A binder at this site had to pair with an exposed strand edge bearing acidic side chains, while also covering a neighbouring hydrophobic patch and meeting a partly polar loop. The target was an R13L1/DRL21-like LRR repeat region domain-containing protein from Stephania, possibly just one domain of it, and the binder was a nanobody.

Target: MLKSLEIEHFTNLTELPEWIGNLASLEELEIWRCENLTHLPSKEHMQRLIFLKQLCIEDCPRLEERCRRDGPEWPKISHIHI

Starting nanobody: QVQLVESGGGLAKPGGSLRLSCVATGTISRIVTVGWYRQAPGKDRELVAEIIVREVIKYADSVKGRFTISRDDAKNAVYLQMSDLKSEDTAVYYCNIESSEKYRLSDDNPTYWGQGTRVTVSS

Predicted complex (target, then binder):
């Protein structure tokens, strides 16, 4: 069962696929250098990742802005790191 | 130096079965994604089935319940079991493999394509 996944350097990707929520054992997700990425999987799919304890978003300026506590993606990840 | 060798195509009647095989030769790092695509005459290449990060299996709606993708890591092989074949399944089928040094999905990962194996379904 996969525990760690990196998603790196997708220049044209705007949305992460919903199937990420099917990785039920995932503990760490790193998203790096995805310049045009704006959307995480839906809240429903993110909630399936019950073991996810680390979500790192680096060099993804659009997604980082949308994942601030007042941003539209925050409800999808507010349960992680709490 | 990595080459994919596809086999198992051919002529089938409607309702029949074929098993496609794809074997990677050469030195290849970790296989993170495997897939089968097809291209019918005059149409764009389309995804048929794939296994992503060894765990997530996806099928095109048109083949769900009839086709099964599998992999054999010891042989660096990918298979497509096709059952209940229909005339609309006629196409050249291509194997695709993405590799990486770790479980990483990236535009930069090496990807490899086979030369294709023809499947013809006709009465």
């Amino acid at each position: 069962m996969l525990k760690s996944l990196e998603i790196e350097h997708f220049t044209n990707l705007t949305e992460l696929p919903e199937w990420i929520g099917n990785l039920a054992s995932l503990e760490e997700l790193e998203i790096w250098r995805c310049e045009n990425l704006t959307h995480l999987p839906s809240k429903e799919h993110m909630q399936r990742l019950i073991f996810l304890k680390q979500l790192c978003i680096e060099d993804c300026p659009r997604l980082e802005e949308r994942c601030r506590r007042d941003g539209p993606e925050w409800p999808k990840i507010s349960h992680i790191h709490i | 130096q990595v080459q994919l060798v596809e086999s198992g195509g051919g002529l089938a009647k409607p309702g029949g079965s074929l098993r496609l095989s794809c074997v990677a030769t050469g030195t290849i790092s970790r296989i993170v994604t495997v897939g089968w695509y097809r291209q019918a005459p005059g149409k764009d290449r389309e995804l048929v089935a794939e296994i992503i990060v060894r765990e997530v299996i996806k099928y095109a709606d048109s083949v769900k319940g009839r086709f099964t993708i599998s992999r054999d890591d010891a042989k660096n092989a990918v298979y497509l079991q096709m059952s209940d074949l229909k005339s609309e399944d006629t196409a050249v089928y291509y194997c695709n493999i993405e590799s990486s040094e770790k479980y990483r999905l990236s535009d930069d990962n090496p990807t490899y394509w086979g030369q294709g194996t023809r499947v013809t379904v006709s009465s």

All structures and binding effects here were predicted from modelled interfaces, not measured. Numbering is sequential along each chain, not by an antibody scheme.

At the start, the nanobody's CDR3 ran along the target strand at Glu6 and Glu8 and on to the loop from His9 to Thr11. Binder Leu105 packed against target Leu5, Phe10 and Trp19, while CDR2 covered Met1, Leu2, Trp19 and Leu23. This design was the first baseline.

## Candidate 1: K102R

Lys102 in CDR3 packed against target Glu6 and formed a salt bridge with it. K102R did little to move predicted binding. Arginine kept the charge and the bridge, which probably made it an even trade.

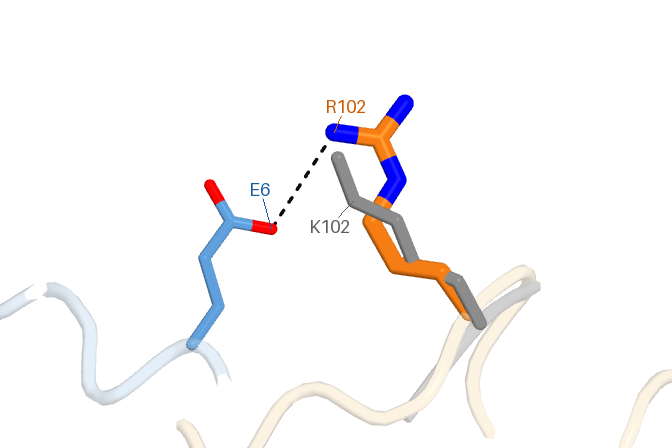
K102R beside target Glu6, with the old side chain in gray, the new one in orange and target residues in blue. Each close-up shows one of several predicted models, with close polar atoms joined by dashes; the discussion ignores those that don't recur across predictions.

## Candidate 2: V53N

Val53 in CDR2 rested on target Leu2. Placed in the baseline, V53N seemed highly unfavorable to predicted binding. No reliable pose emerged; a polar amide was probably a poor partner for leucine.

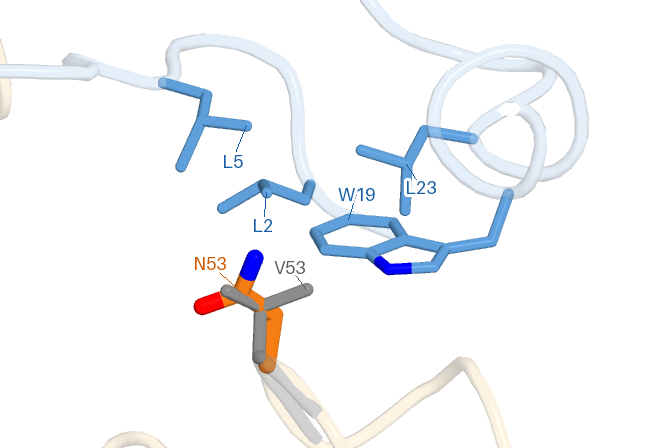
V53N laid onto the baseline pose, with target Leu2, Leu5, Trp19 and Leu23.

## Candidate 3: D107Y

Asp107 in CDR3 touched target Phe10 and hydrogen-bonded to the Thr11 backbone. With D107Y, the modelled hold on the target was looser. The pose was uncertain, but a bulky ring may have been unable to replace the carboxylate against this loop.

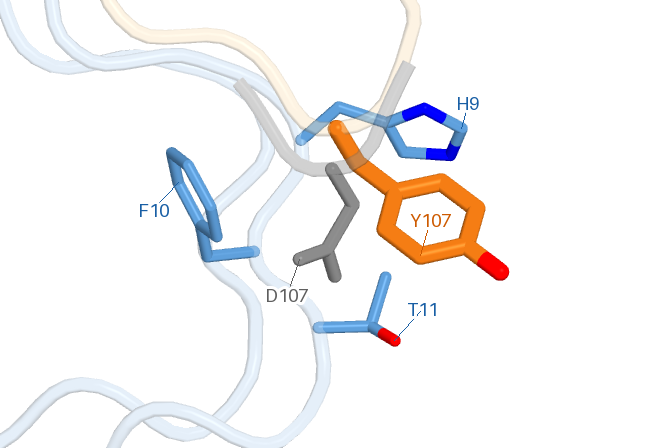
D107Y with target His9, Phe10 and Thr11.

## Candidate 4: Y103R/D108N

In CDR3, Tyr103 lay on target Leu2 and paired backbones with Glu6, while Asp108 touched and hydrogen-bonded to His9. Predicted binding under Y103R/D108N was severely impaired. The complex could not be modelled with confidence, and either the lost ring or the lost acid could have been responsible.

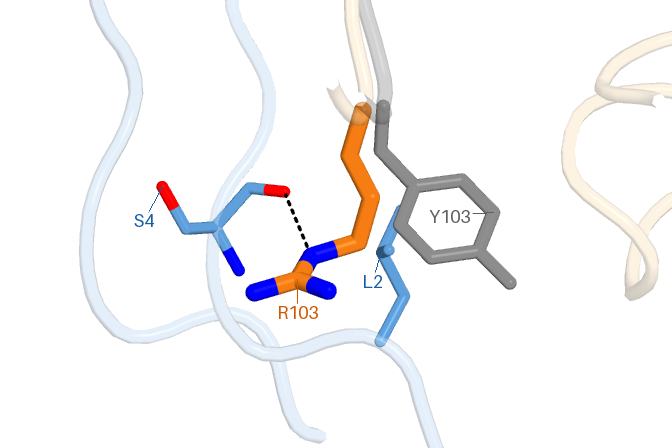
Y103R with target Leu2 and Ser4.

## Candidate 5: S106K

Ser106 in CDR3 sat against target Glu8 and hydrogen-bonded to its backbone. Once S106K was introduced, the nanobody became a far weaker binder in the model, with no dependable pose. Despite the nearby acid, a long lysine probably could not replace a small hydroxyl so close to the backbone.

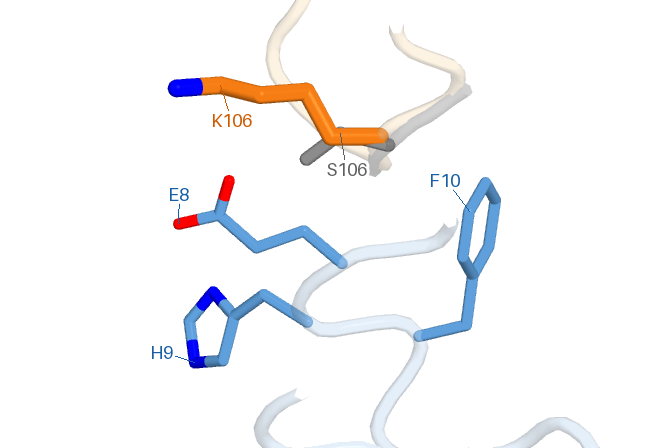
S106K with target Glu8, His9 and Phe10.

## Candidate 6: V53P

This change returned to Val53, the binder's contact with target Leu2. The V53P mutant showed greatly diminished predicted binding and no settled placement. Proline is nonpolar, but it may have distorted CDR2 or lacked valine's shape.

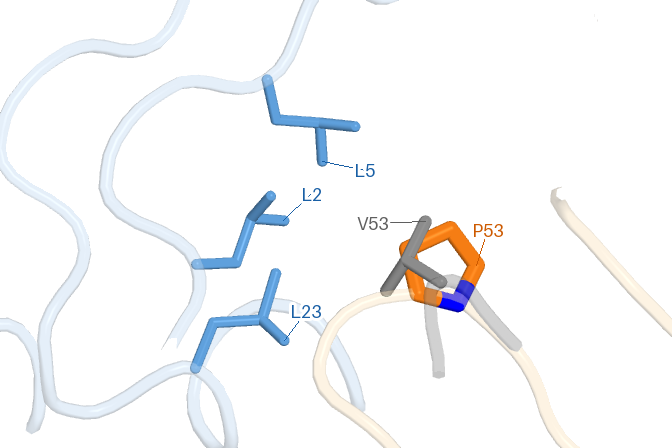
V53P laid onto the baseline pose, with target Leu2, Leu5 and Leu23.

## Candidate 7: E55M/K58F

In CDR2, Glu55 lay against target Met1, Leu2 and Leu23 and hydrogen-bonded to the Leu2 backbone; Lys58 only grazed Trp19. E55M/K58F sharply impaired predicted binding, leaving the pose unresolved. Methionine cannot reproduce the carboxylate's hydrogen bond, a plausible cost, although K58F may also have contributed.

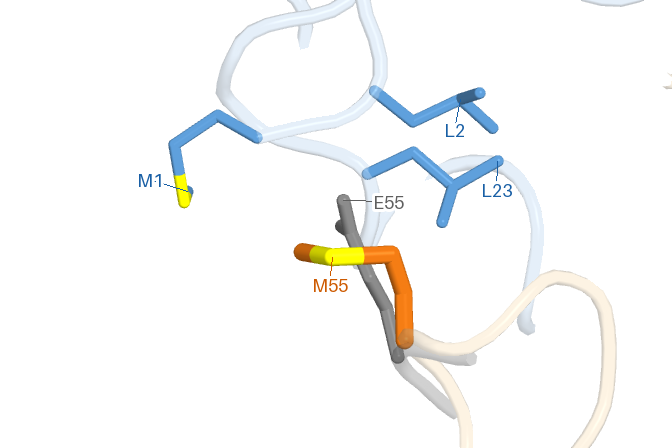
E55M with target Met1, Leu2 and Leu23.

## Candidate 8: K102F

Here an aromatic ring replaced binder Lys102, the salt-bridge partner of target Glu6. In the baseline, K102F appeared inconsequential for predicted binding. Phenylalanine hardly reached Glu6, suggesting that the bridge had contributed little.

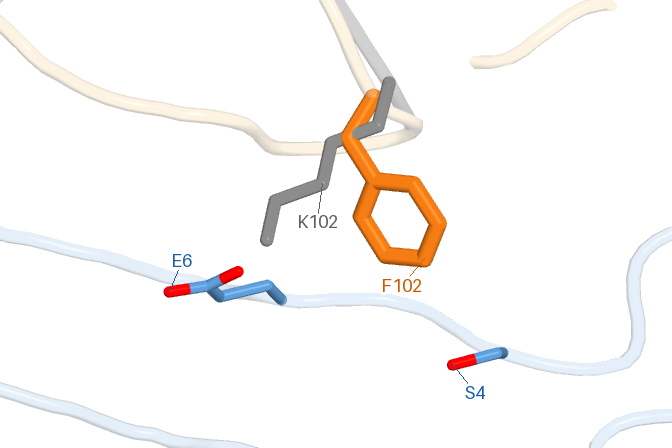
K102F with target Ser4 and Glu6.

## Candidate 9: Y103A/D107G

Binder Tyr103 met target Leu2 and Glu6, and Asp107 met Phe10 and Thr11. Under Y103A/D107G, the computed hold was much looser, and no trustworthy pose was found. Side-chain contacts near both ends of the paired segment had been removed, so their costs could not be separated.

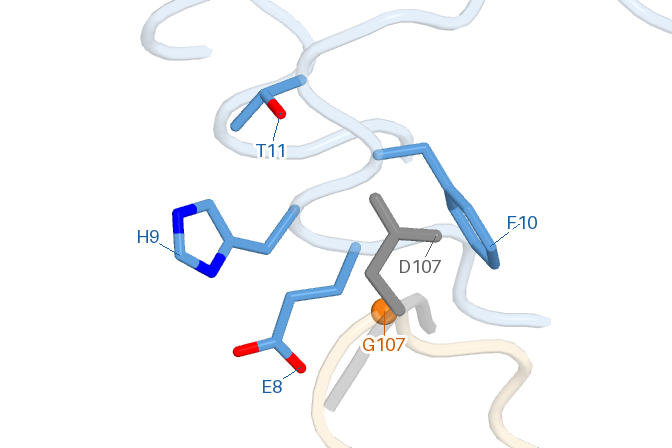
D107G with target Glu8, His9, Phe10 and Thr11.

## Candidate 10: D107E

This change added one methylene to binder Asp107, which touched target Phe10 and the Thr11 backbone. Predicted binding under D107E was improved. Glu107 kept those contacts, packed against His9 and Thr11, paired backbones with His9 and added a hydrogen bond to the Thr11 side chain. The extra reach probably let the acid engage the loop more fully. This candidate became the baseline.

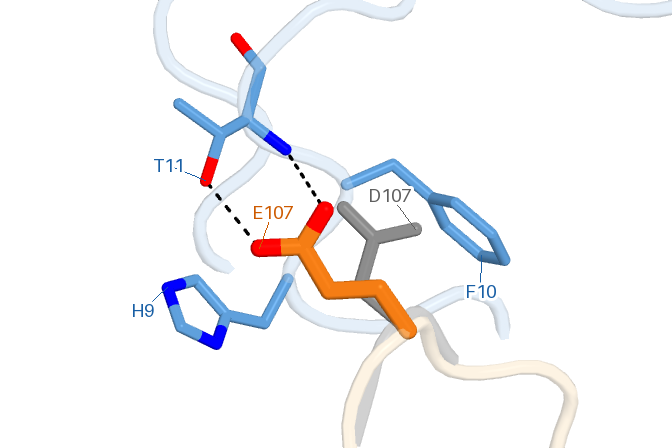
D107E with target His9, Phe10 and Thr11.

## Candidate 11: Y103F/S106Y

Binder Tyr103 contacted target Leu2 and Glu6, and Ser106 bonded to the Glu8 backbone. Once Y103F/S106Y was introduced, the nanobody was predicted to bind far more weakly, with no clear pose. Crowding at 106 would fit the lysine result, but the loss of Tyr103's hydroxyl could not be excluded.

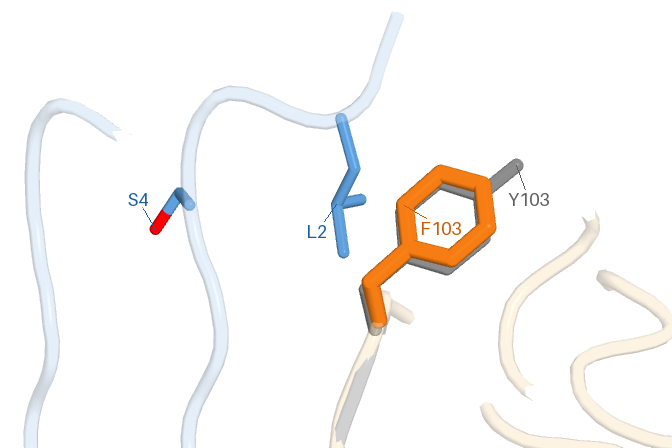
Y103F with target Leu2 and Ser4.

## Candidate 12: S106A

This change removed only the hydroxyl of binder Ser106, which bonded to the target's Glu8 backbone. The S106A mutant had diminished predicted binding. Alanine still touched Glu8, but the hydrogen bond was gone, and Glu107 lost its backbone bond to His9 and its packing against His9 and Thr11. The serine therefore seemed to help position its neighbour.

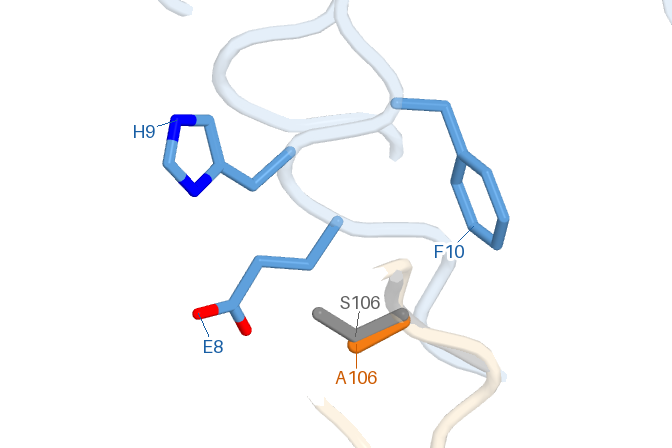
S106A with target Glu8, His9 and Phe10.

## Candidate 13: V56I/K102G

Val56 in CDR2 packed against target Trp19 and Leu23, and Lys102 bridged to Glu6. V56I/K102G improved predicted binding. Ile56 additionally reached Asn22 on the target helix, while Gly102 made no lasting contact. Fuller packing or a more flexible CDR3 could have helped, but neither change was tested alone. Both were carried into the new baseline.

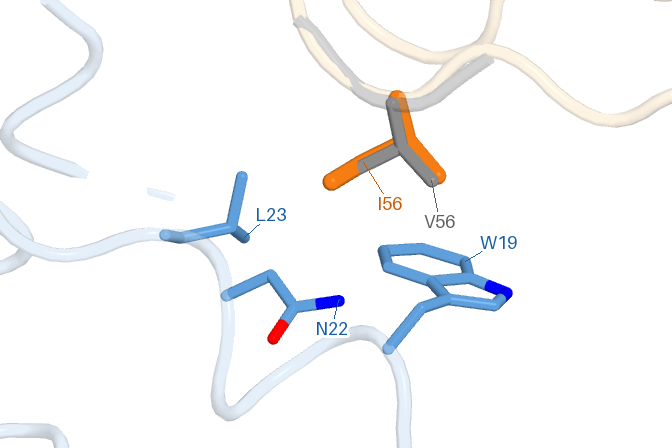
V56I with target Trp19, Asn22 and Leu23.

## Candidate 14: S106A

Binder Ser106 still bonded to the target's Glu8 backbone. Placed in the updated baseline, S106A seemed unfavorable to predicted binding. That bond and the same Glu107 contacts disappeared again, supporting a positioning role for the hydroxyl.

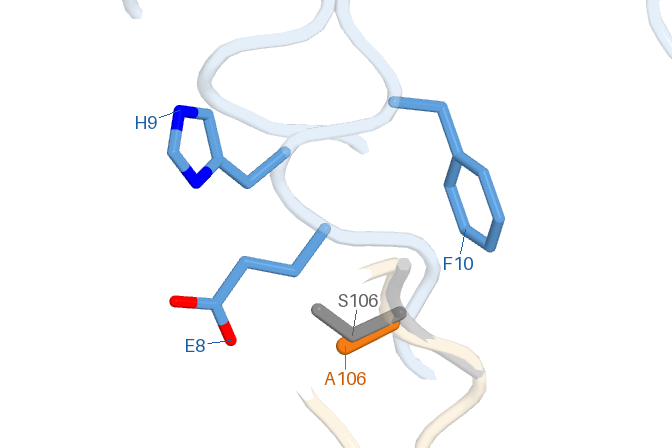
S106A with target Glu8, His9 and Phe10.

## Candidate 15: I52F

Ile52 in CDR2 packed against target Trp19. With I52F, the modelled hold was far looser. Phenylalanine still touched Trp19, so the contacts did not explain the drop; the larger, flat side chain may have fitted poorly.

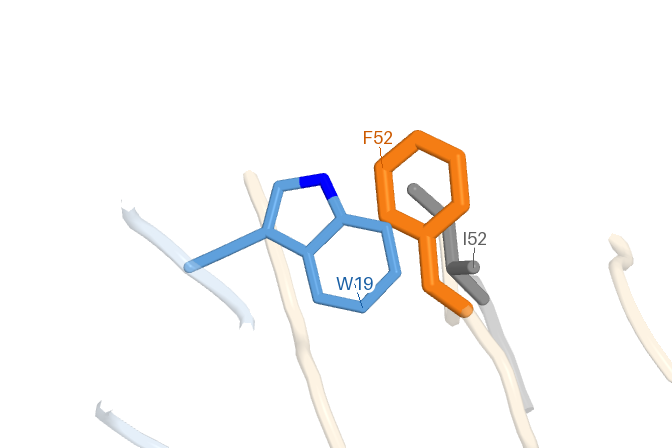
I52F with target Trp19.

## Candidate 16: S29F/I56V

Ser29 in CDR1 had no persistent target contact, while Ile56 touched target Trp19, Asn22 and Leu23. Predicted binding under S29F/I56V was roughly preserved. Phe29 also stayed off the target, and Val56 gave up only Asn22. Unless Phe29 compensated indirectly, that contact was worth little, which cautioned against crediting Ile56 for the earlier gain. The baseline kept Ser29 and Ile56.

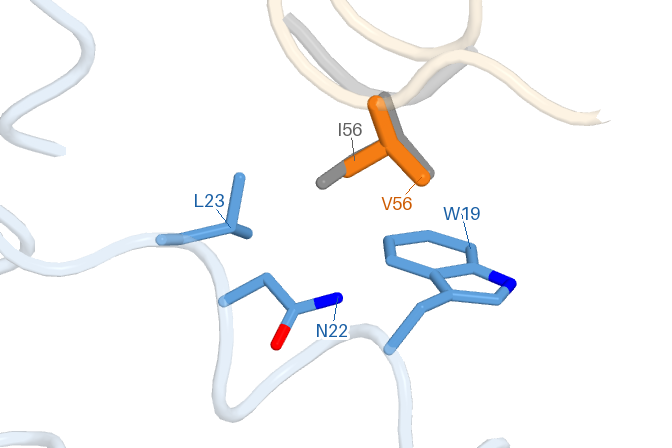
I56V with target Trp19, Asn22 and Leu23.

## Candidate 17: E107L

Binder Glu107 packed along target His9, Phe10 and Thr11 and hydrogen-bonded to His9 and Thr11. Once E107L was introduced, the nanobody became a weaker binder in the model. Leucine still touched His9 and Phe10, but the hydrogen bonds vanished and binder Asp108 came close to the like-charged target Glu8. Packing alone apparently could not replace the polar contacts.

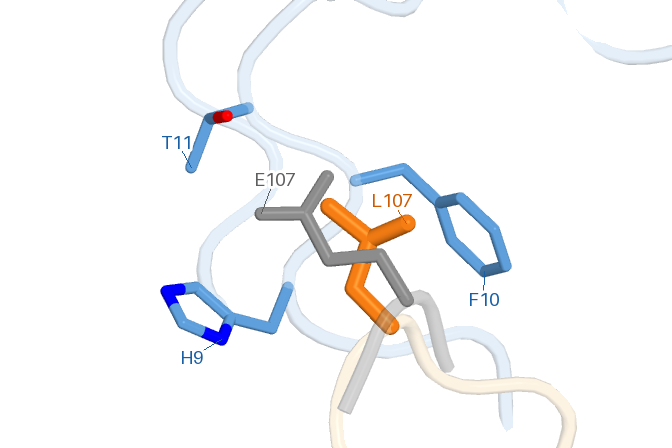
E107L with target His9, Phe10 and Thr11.

## Candidate 18: E107Y

Tyrosine next replaced binder Glu107 against the target loop from His9 to Thr11. The E107Y mutant showed greatly diminished predicted binding. Tyr107 left the loop and paired backbones with Glu8, while Ser106 lost its own bond to Glu8. The ring probably pushed this part of CDR3 out of alignment.

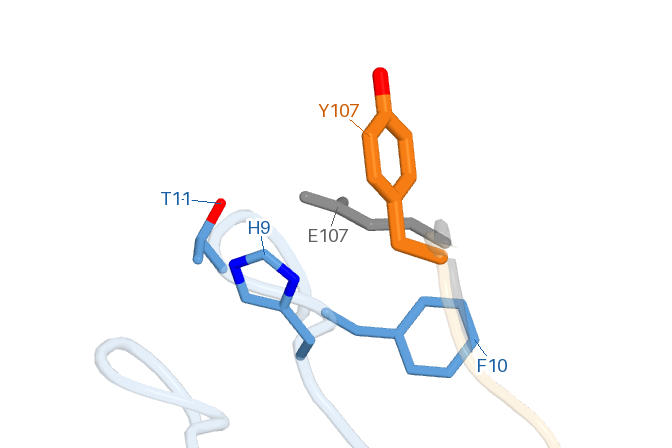
E107Y with target His9, Phe10 and Thr11.

## Candidate 19: I52K/Y103F

Binder Ile52 rested on target Trp19, and Tyr103 contacted Leu2 and Glu6. I52K/Y103F severely impaired predicted binding, and no convincing pose remained. A charge in the hydrophobic patch was a plausible cause, but Y103F was never tested alone and could have shared the blame.

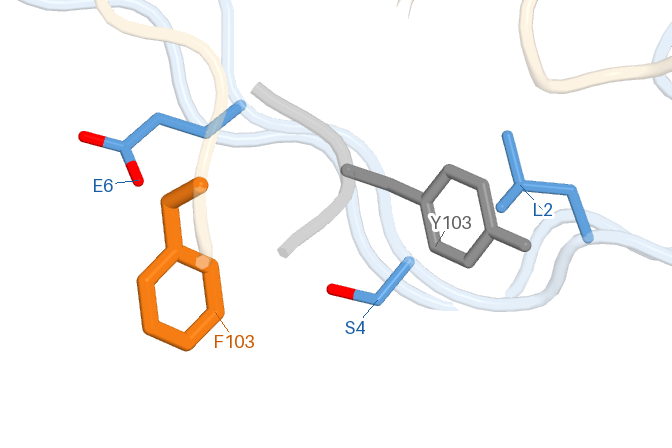
Y103F laid onto the baseline pose, with target Leu2, Ser4 and Glu6.

## The final design and the target's preferences

The best design was candidate 13, carrying V56I/K102G/D107E. Its predicted binding was far better than that of the starting nanobody, and its interface was modelled with moderate confidence.

Final nanobody: QVQLVESGGGLAKPGGSLRLSCVATGTISRIVTVGWYRQAPGKDRELVAEIIVREIIKYADSVKGRFTISRDDAKNAVYLQMSDLKSEDTAVYYCNIESSEGYRLSEDNPTYWGQGTRVTVSS

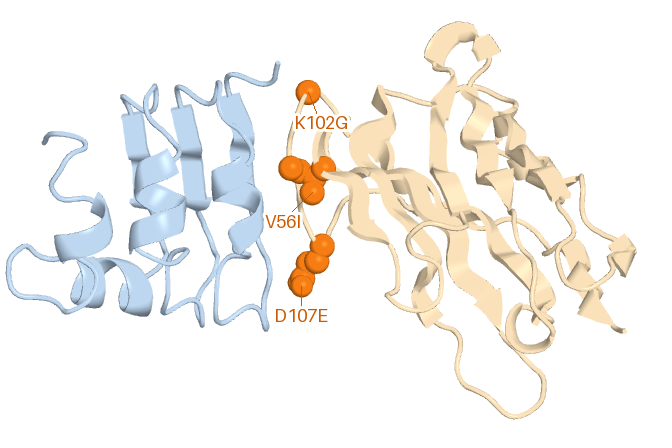
The final complex, with the target in pale blue, the binder in pale orange and side chains that differ from the start as orange spheres.

The predictions favored a CDR3 paired with the target strand through the backbones of Tyr103 and Leu105. Leu105 also packed against target Leu5, Phe10 and Trp19, and Arg104 bridged to Glu8, though neither was varied. The clearest preferences were a small hydroxyl at binder position 106, for the Glu8 backbone, and a glutamate at 107, for the loop from His9 to Thr11. Position 102 needed no positive charge.

In CDR2, the models favored branched aliphatic side chains: Ile52 on target Trp19, Val53 on Leu2, and isoleucine or valine at 56 on Trp19 and Leu23. Binder Glu55, Tyr103 and Asp108 appeared worth keeping, though they were changed only in pairs with other residues. The predictions argued against a ring at 52, asparagine or proline at 53, lengthening Ser106 or removing its hydroxyl, and leucine or tyrosine at 107.